Researcher: The target is a hydrolase from Bacillota, possibly a single domain of it: MYSDYYLSDEHAVLRLAKEWREHKKIIIALDFDNTVYDFHHEGHTYADIFELLRACKEYGCYIVLFAARGDNENEFMTNYLKEHGIEIDGINENLPVVPFQTRKIYYNILLDDRAGLLSAYCTLKEALRIVSKDS

The starting nanobody, numbered sequentially rather than by an antibody scheme, is: QVQLVESGGGLVQAGGSLRLSCTASGYGFRRMILAWYRQAPGKERELVAAISNLGLTLYADSVKGRFTISRDNTKNTVSLQMDSLKPEDTAVYYCNALYVRLRLGISKEFWGQGTQVTVSS

Modelled complex:
């Protein structure tokens, strides 16, 4: 067990759930390549991520796409996600609900294959379970 | 295996106080989110309060300021101090524990058998 306050799975889950209840919606930053899109065309699926994101949208969330692609690919990425039932609220910028301007975008949780995706997925899933009245 | 045993329920007058306690047997207590849920007759079970292993708390709006959740990791107990009780607090109160190991994809939920709290007007 780590001594640093934020190095705790249990704390991360409950903190996200608390923020969700207090603000009614959370902001999910979502990477594109190898998180929801088979960038290397190797036949990988992303069904578990899509199912979770659809459930989060049904309960109430914002999704900001946080991807290292040029703006000319925004329409492609938006349409791809829409085909999988995922409506995004912005791309690579702070959403209008964020009351300040910064270069780093504000979010409550990040889903990114380079940022411990399994742990983030499970954190989001368990937080959703807590905030919804259906366990 | 984890088993949760609640105690401290009973009958109390409106405005009064009760303290619920829940003792966990087994291991992994320090890796648990601990919570109290309640269920009134004819209603859905609802979250009352939760506490992380590091002391972060979450309360239902209906109990905030009146109820205090706490945990003792040396005794493997979670408690709910209920002050300024109202008739609408009448319910069966359930201890809940959520064991998580997120890098392993492990999440396990445990429930106590419940303890009755009745608040008379």

Modeller: All structures and binding effects here are computed, not measured.

Researcher: Does Met32→Trp + Leu58→Phe reduce binding to the target?

Modeller: Yes, predicted binding falls sharply, and the mutant has no reliable placement. In the parent sequence, CDR2's Leu58 rests against target Leu14, Ala17, Lys18 and Arg21, while CDR1's Met32 only grazes target Glu10. Either larger ring might be hard to accommodate.

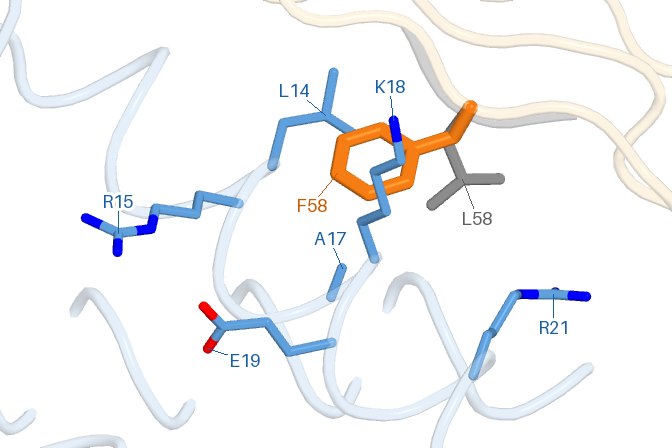
Leu58→Phe, laid onto the parent's pose near Leu14, Ala17, Lys18 and Arg21, with the old side chain gray, the new one orange and target residues blue. These views use one predicted model apiece and draw its polar contacts as dashes; a bond that most other predictions lack is treated as absent in the text.

Researcher: What is the expected outcome of Arg31→Val + Ser52→Asp?

Modeller: Binding likely improves, and this becomes the parent sequence. In CDR2, Asp52 keeps serine's contacts with target His11 and Leu14 and adds a hydrogen bond to His11, a natural partner for a carboxylate. Position 31 stays marginal, and binder Leu102 gains target Val13, though binder Arg30 and Asn53 lose some packing. The new bond is a plausible cause, but neither edit is isolated.

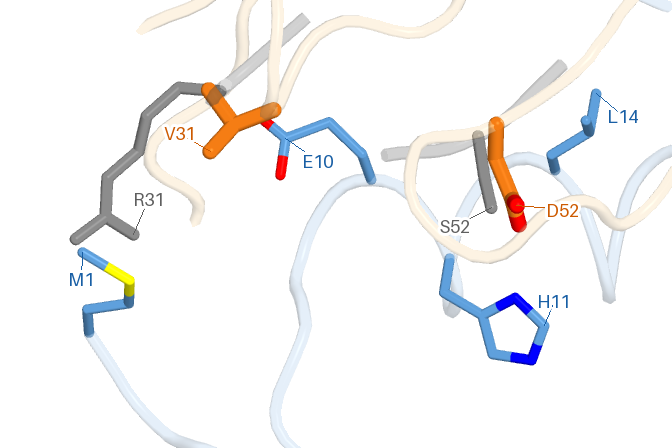
Ser52→Asp and Arg31→Val, with target Met1, Glu10, His11 and Leu14.

Researcher: Which direction does binding move with Leu102→Arg + Gly105→His?

Modeller: Steeply downward, in the prediction. CDR3's Leu102 lies against target Asp9, Val13, Ser119, Cys122 and Thr123, and its backbone hydrogen-bonds to Asp9. Arginine retains only packing against Asp9, and binder Arg103 loses its backbone bond to target Ser119. His105 does reach target Leu118. A charged side chain probably suits leucine's largely uncharged site poorly, although histidine may contribute to the loss.

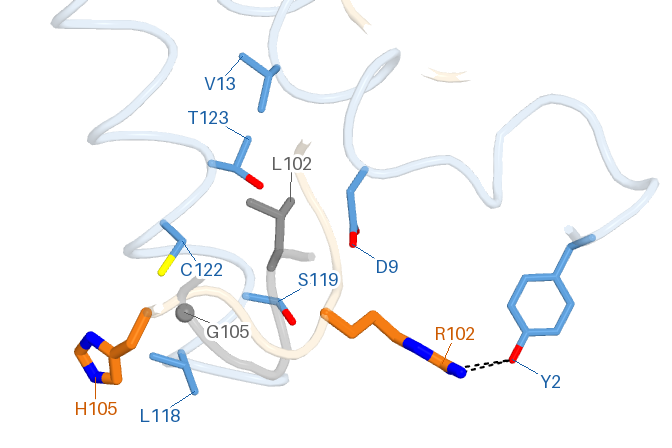
Leu102→Arg and Gly105→His, with target Asp9, Val13, Leu118, Ser119, Cys122 and Thr123.

Researcher: Does Val31→His + Leu54→Gly weaken binding?

Modeller: No, predicted binding holds, and the parent sequence stays. His31, like valine, only skims target Glu10. Gly54 gives up leucine's packing against target Tyr5 and His11, and other CDR2 contacts slip, including Asn53's hydrogen bond to target Ser8. New contacts with target Met1 and Glu10 may compensate.

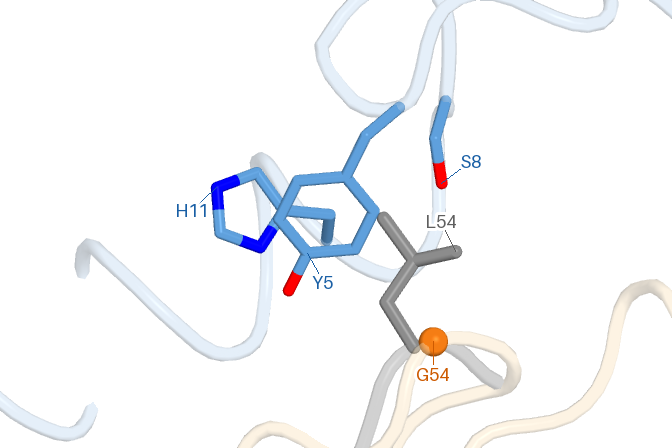
Leu54→Gly, with target Tyr5, Ser8 and His11.

Researcher: How is Leu56→Arg + Tyr99→Asn expected to compare with the parent sequence?

Modeller: Binding is likely much impaired, with no dependable pose. CDR2's Leu56 sits against target His11, Arg15 and Lys18, where another positive charge could be repelled. CDR3's Tyr99 hardly reaches target Glu10, but its ring might support the loop, so either edit could matter.

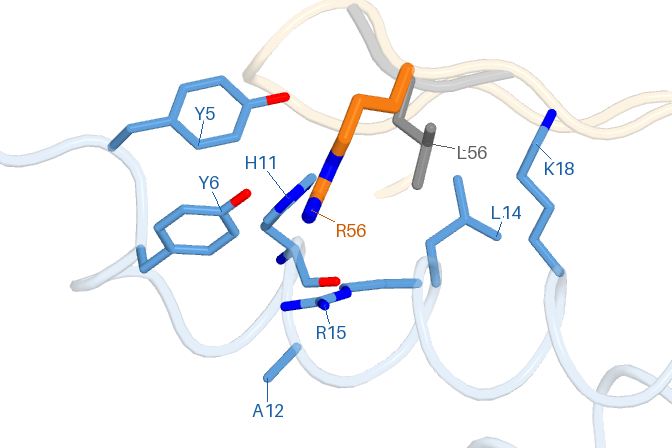
Leu56→Arg, laid onto the parent's pose near target His11, Leu14, Arg15 and Lys18.

Researcher: Which way does binding go with Ile33→Thr + Arg103→Phe?

Modeller: Far downward, as modelled, and the binding mode becomes uncertain. CDR1's Ile33 covers target Glu10, Val13 and Leu14, and a smaller, polar threonine would shield the hydrophobic ones less well. Binder Arg103 bonds to target Ser119 through its backbone, which phenylalanine could also do in principle. That makes position 33 the likelier cause, though only by inference.

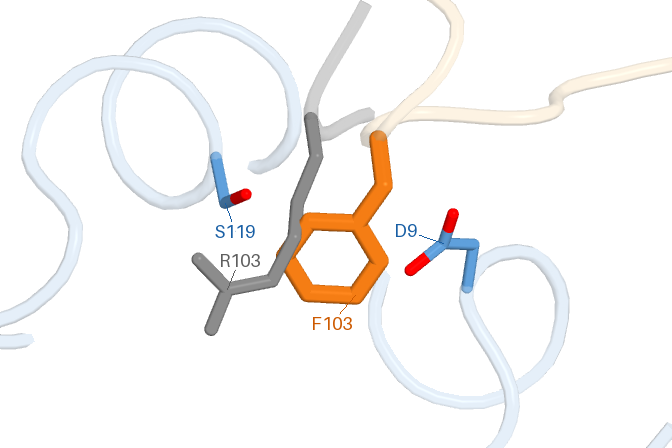
Arg103→Phe, laid onto the parent's pose near target Asp9 and Ser119.

Researcher: Does Leu56→Gln + Leu102→His reduce binding?

Modeller: Yes, a large drop is predicted, and no convincing complex forms. Both leucines are well engaged in the parent sequence, Leu56 around target His11, Arg15 and Lys18, and Leu102 around target Val13, Cys122 and their neighbours. Polar groups cost more to bury, which could hurt at either site.

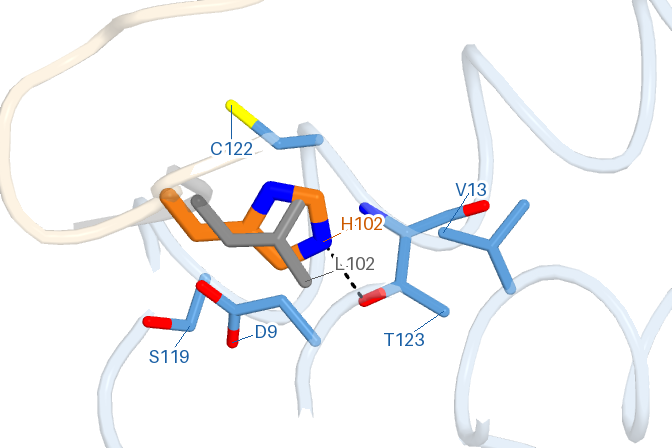
Leu102→His, with target Asp9, Val13, Ser119, Cys122 and Thr123.

Researcher: What outcome is expected for Ile33→Phe + Thr57→Glu?

Modeller: Likely much weaker binding, without a trustworthy pose. Phenylalanine keeps position 33 hydrophobic but may be too bulky beside target Val13 and Leu14. CDR2's Thr57 bonds to target Lys18 through its backbone, and an acid near that lysine does not rescue the mutant. With threonine also faring badly, position 33 may need both the right size and a nonpolar surface, but each substitution has a companion edit.

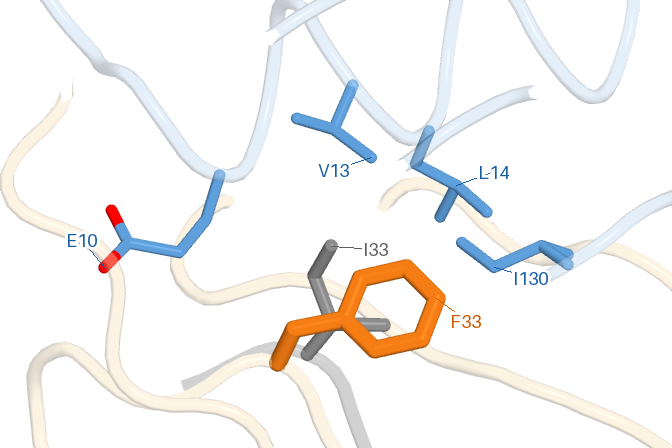
Ile33→Phe, with target Glu10, Val13, Leu14 and Ile130.

Researcher: Where does binding move with Tyr99→Trp?

Modeller: Nowhere; the prediction stays flat and tyrosine remains. Tryptophan brushes target Glu10 just as lightly, so its larger ring finds no extra surface to cover.

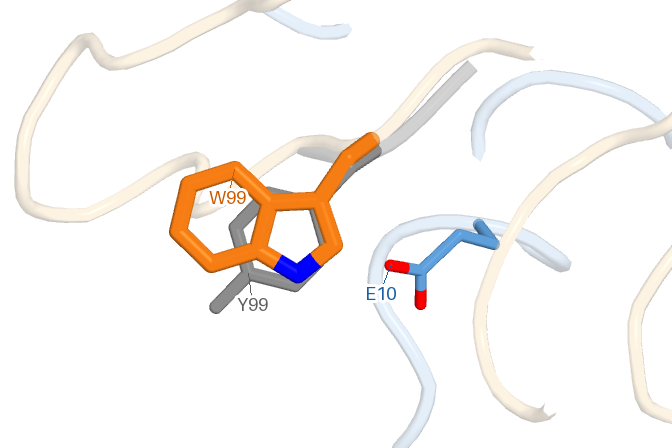
Tyr99→Trp, with target Glu10.

Researcher: Does Tyr99→Phe lower binding?

Modeller: No, computed binding holds, and the parent sequence is unchanged. Without the hydroxyl, the residue has no lasting contact with the target, so its faint touch on Glu10 seems dispensable. All the aromatics are tolerated here, while the earlier asparagine cannot be judged apart from Leu56→Arg.

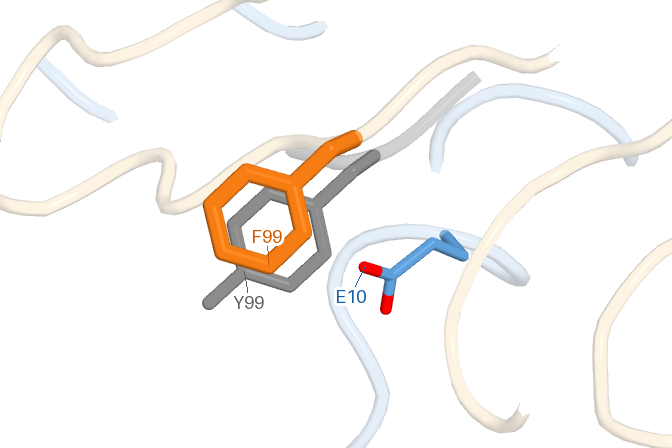
Tyr99→Phe, with target Glu10.

Researcher: Give the expected outcome of Arg103→Leu.

Modeller: Binding is likely comparable, so arginine stays. Leu103 makes the same backbone hydrogen bond to target Ser119. Neither the bond nor the predicted binding seems to need a positive charge here.

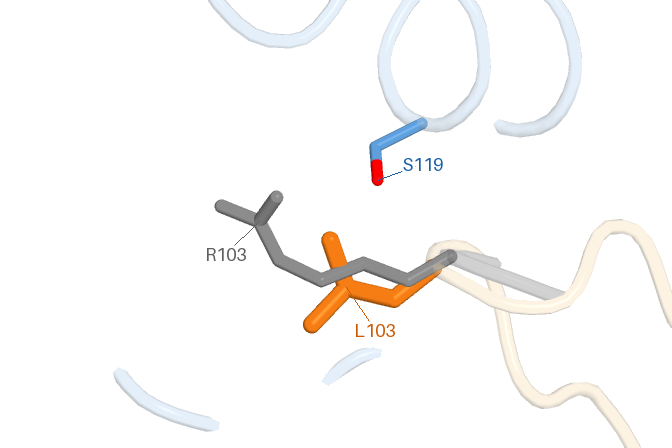
Arg103→Leu, with target Ser119.

Researcher: Which direction does binding take with Asn53→Gly?

Modeller: Upward, by prediction, and Gly53 joins the parent sequence. This CDR2 position loses its hydrogen bond to target Ser8 and merely grazes Glu10, so the contacts do not explain the gain. Glycine may allow a more relaxed turn next to binder Asp52.

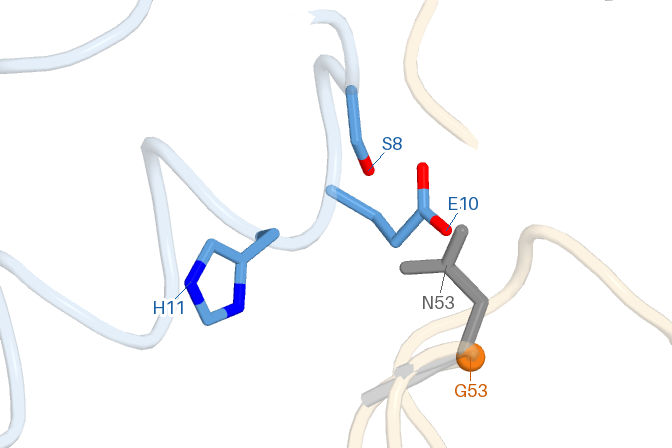
Asn53→Gly, with target Ser8, Glu10 and His11.

Researcher: Does Arg103→Ser + Ser107→Gly reduce binding?

Modeller: No, it increases predicted binding, and both edits are carried forward. Ser103 keeps the backbone bond to target Ser119. Gly107 surrenders serine's hydrogen bond and packing with target Glu126, only skimming that residue and Arg129, while binder Leu98 gains contact with target Ile130. Smaller side chains may let CDR3 settle better, though neither edit can take the credit alone.

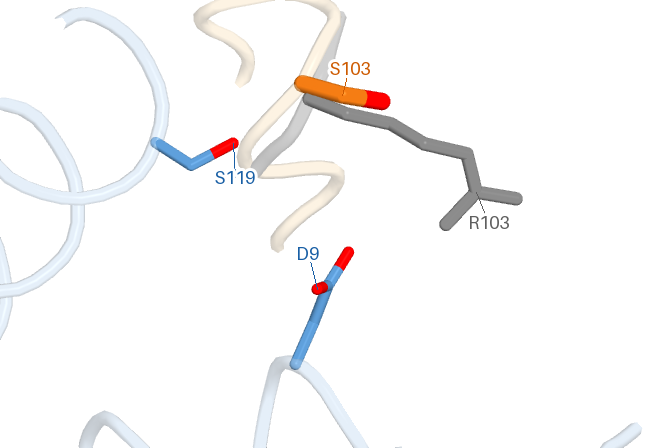
Arg103→Ser, with target Asp9 and Ser119.

Researcher: How should Leu102→Phe + Gly107→Asp fare against the parent sequence?

Modeller: Predicted binding is heavily impaired. Phe102 keeps leucine's contacts and extends to target Glu126, but Asp107 puts a negative charge beside that same glutamate. Binder Leu98 loses target Ile130, and binder Ser103 loses its bond to target Ser119. Repulsion, the ring's bulk or both may shift CDR3.

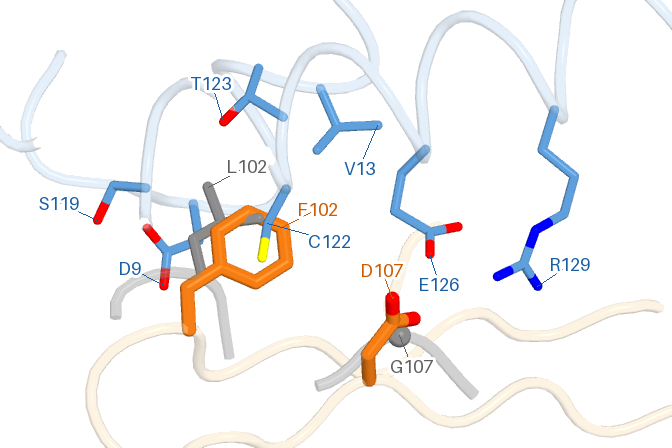
Leu102→Phe and Gly107→Asp, with target Asp9, Val13, Cys122, Glu126 and Arg129.

Researcher: Which way does binding shift with Thr57→Asn + Leu98→Met?

Modeller: Sharply downward, as computed. Asn57 preserves the backbone bond to target Lys18, and CDR3's Met98 meets target Glu126 and Ile130 as leucine does. The one visible loss is binder Ser103's bond to target Ser119, so the contacts explain little of so large a fall.

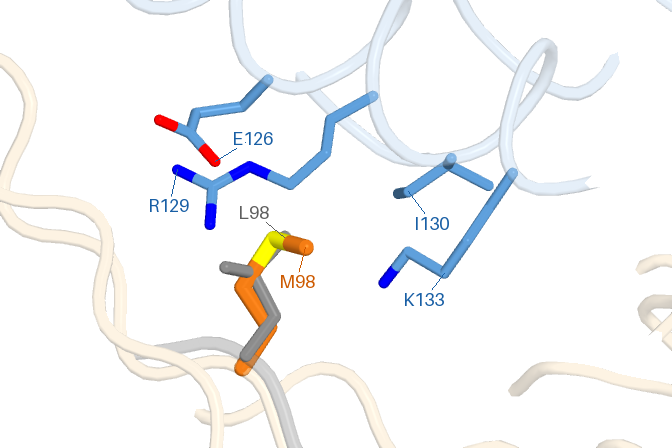
Leu98→Met, with target Glu126, Arg129, Ile130 and Lys133.

Researcher: Does Leu56→Met weaken binding?

Modeller: No, modelled binding holds, and leucine is retained. Methionine lies against the same target residues, His11, Leu14, Arg15 and Lys18. The long carbon stems of arginine and lysine can support nonpolar packing, which would fit this result and the poor showing of the mutants with Arg56 or Gln56.

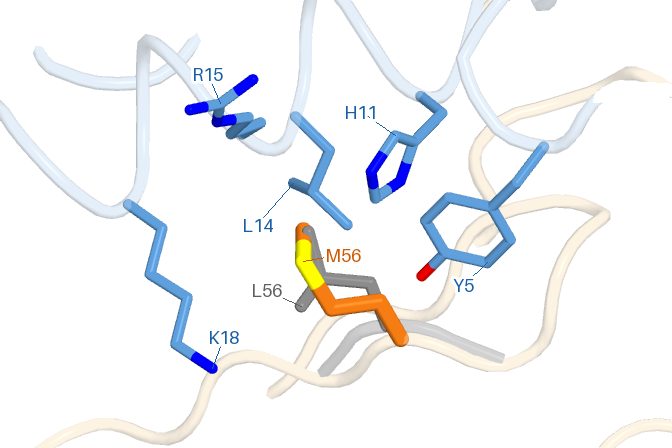
Leu56→Met, with target His11, Leu14, Arg15 and Lys18.

Researcher: What is the expected result of Gly105→Phe + Gly107→Lys?

Modeller: Binding is likely far weaker. Where the glycines make only glancing contact, Phe105 presses against target Leu118 and Cys122, and Lys107 forms a salt bridge with target Glu126. But the lysine also approaches the target's positive Arg129. Binder Leu98 loses target Glu126 and Ile130, and binder Leu102 loses target Val13. The added bulk may displace the loop from its existing contacts.

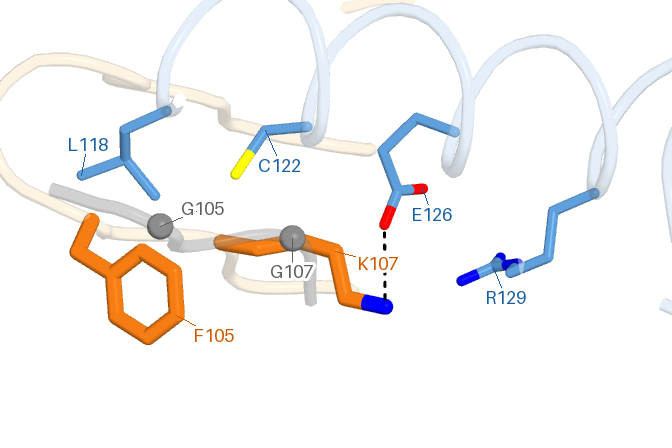
Gly105→Phe and Gly107→Lys, with target Leu118, Cys122, Glu126 and Arg129.

Researcher: Which design comes out best overall?

Modeller: The one carrying Arg31→Val + Ser52→Asp + Asn53→Gly + Arg103→Ser + Ser107→Gly, which has a confidently modelled interface and is predicted to bind far better than the starting nanobody: QVQLVESGGGLVQAGGSLRLSCTASGYGFRVMILAWYRQAPGKERELVAAIDGLGLTLYADSVKGRFTISRDNTKNTVSLQMDSLKPEDTAVYYCNALYVRLSLGIGKEFWGQGTQVTVSS

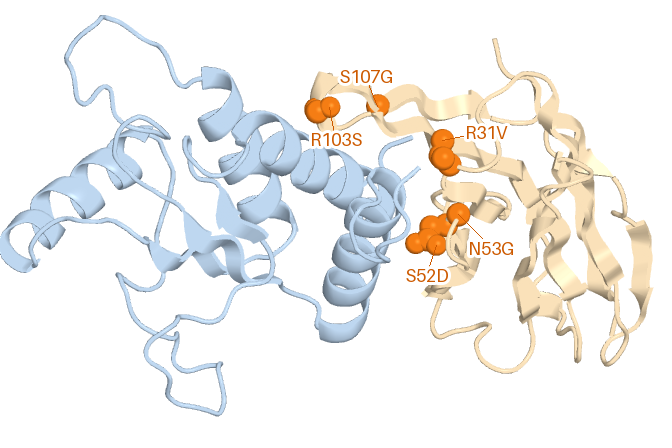
The whole final complex, target pale blue and binder pale orange, with side chains that differ from the start as orange spheres.

Researcher: What does this target want from a binder?

Modeller: The predictions favor aliphatic side chains against its helical surface. Binder Ile33 covers target Val13 and Leu14, Leu58 spans Leu14 to Arg21, and leucine or methionine at 56 lies along Arg15 and Lys18. In CDR3, Leu102 fits among target Val13, Ser119, Cys122 and Thr123, while Leu98 reaches Ile130 and Val100 meets Asp9 and Glu10.

Around that packing, the favored design pairs binder Asp52 with target His11 and binder Glu109 with target Arg129. The backbones of binder residues 57, 102 and 103 bond to target Lys18, Asp9 and Ser119, respectively. Glycine is favored at 53, as is serine at 103 together with glycine at 107, even at the cost of hydrogen bonds. Position 99 accepts different aromatics, and 31 and 54 appear forgiving.

The predictions argue against polar or charged replacements at 33, 56 and 102, rings at 33, 58, 102 and 105, and either charge at 107, which sits near both target Glu126 and Arg129. Even the mild-looking Thr57→Asn + Leu98→Met is disfavored. All these warnings come from paired edits, so they are firmer for the combinations than for any single position.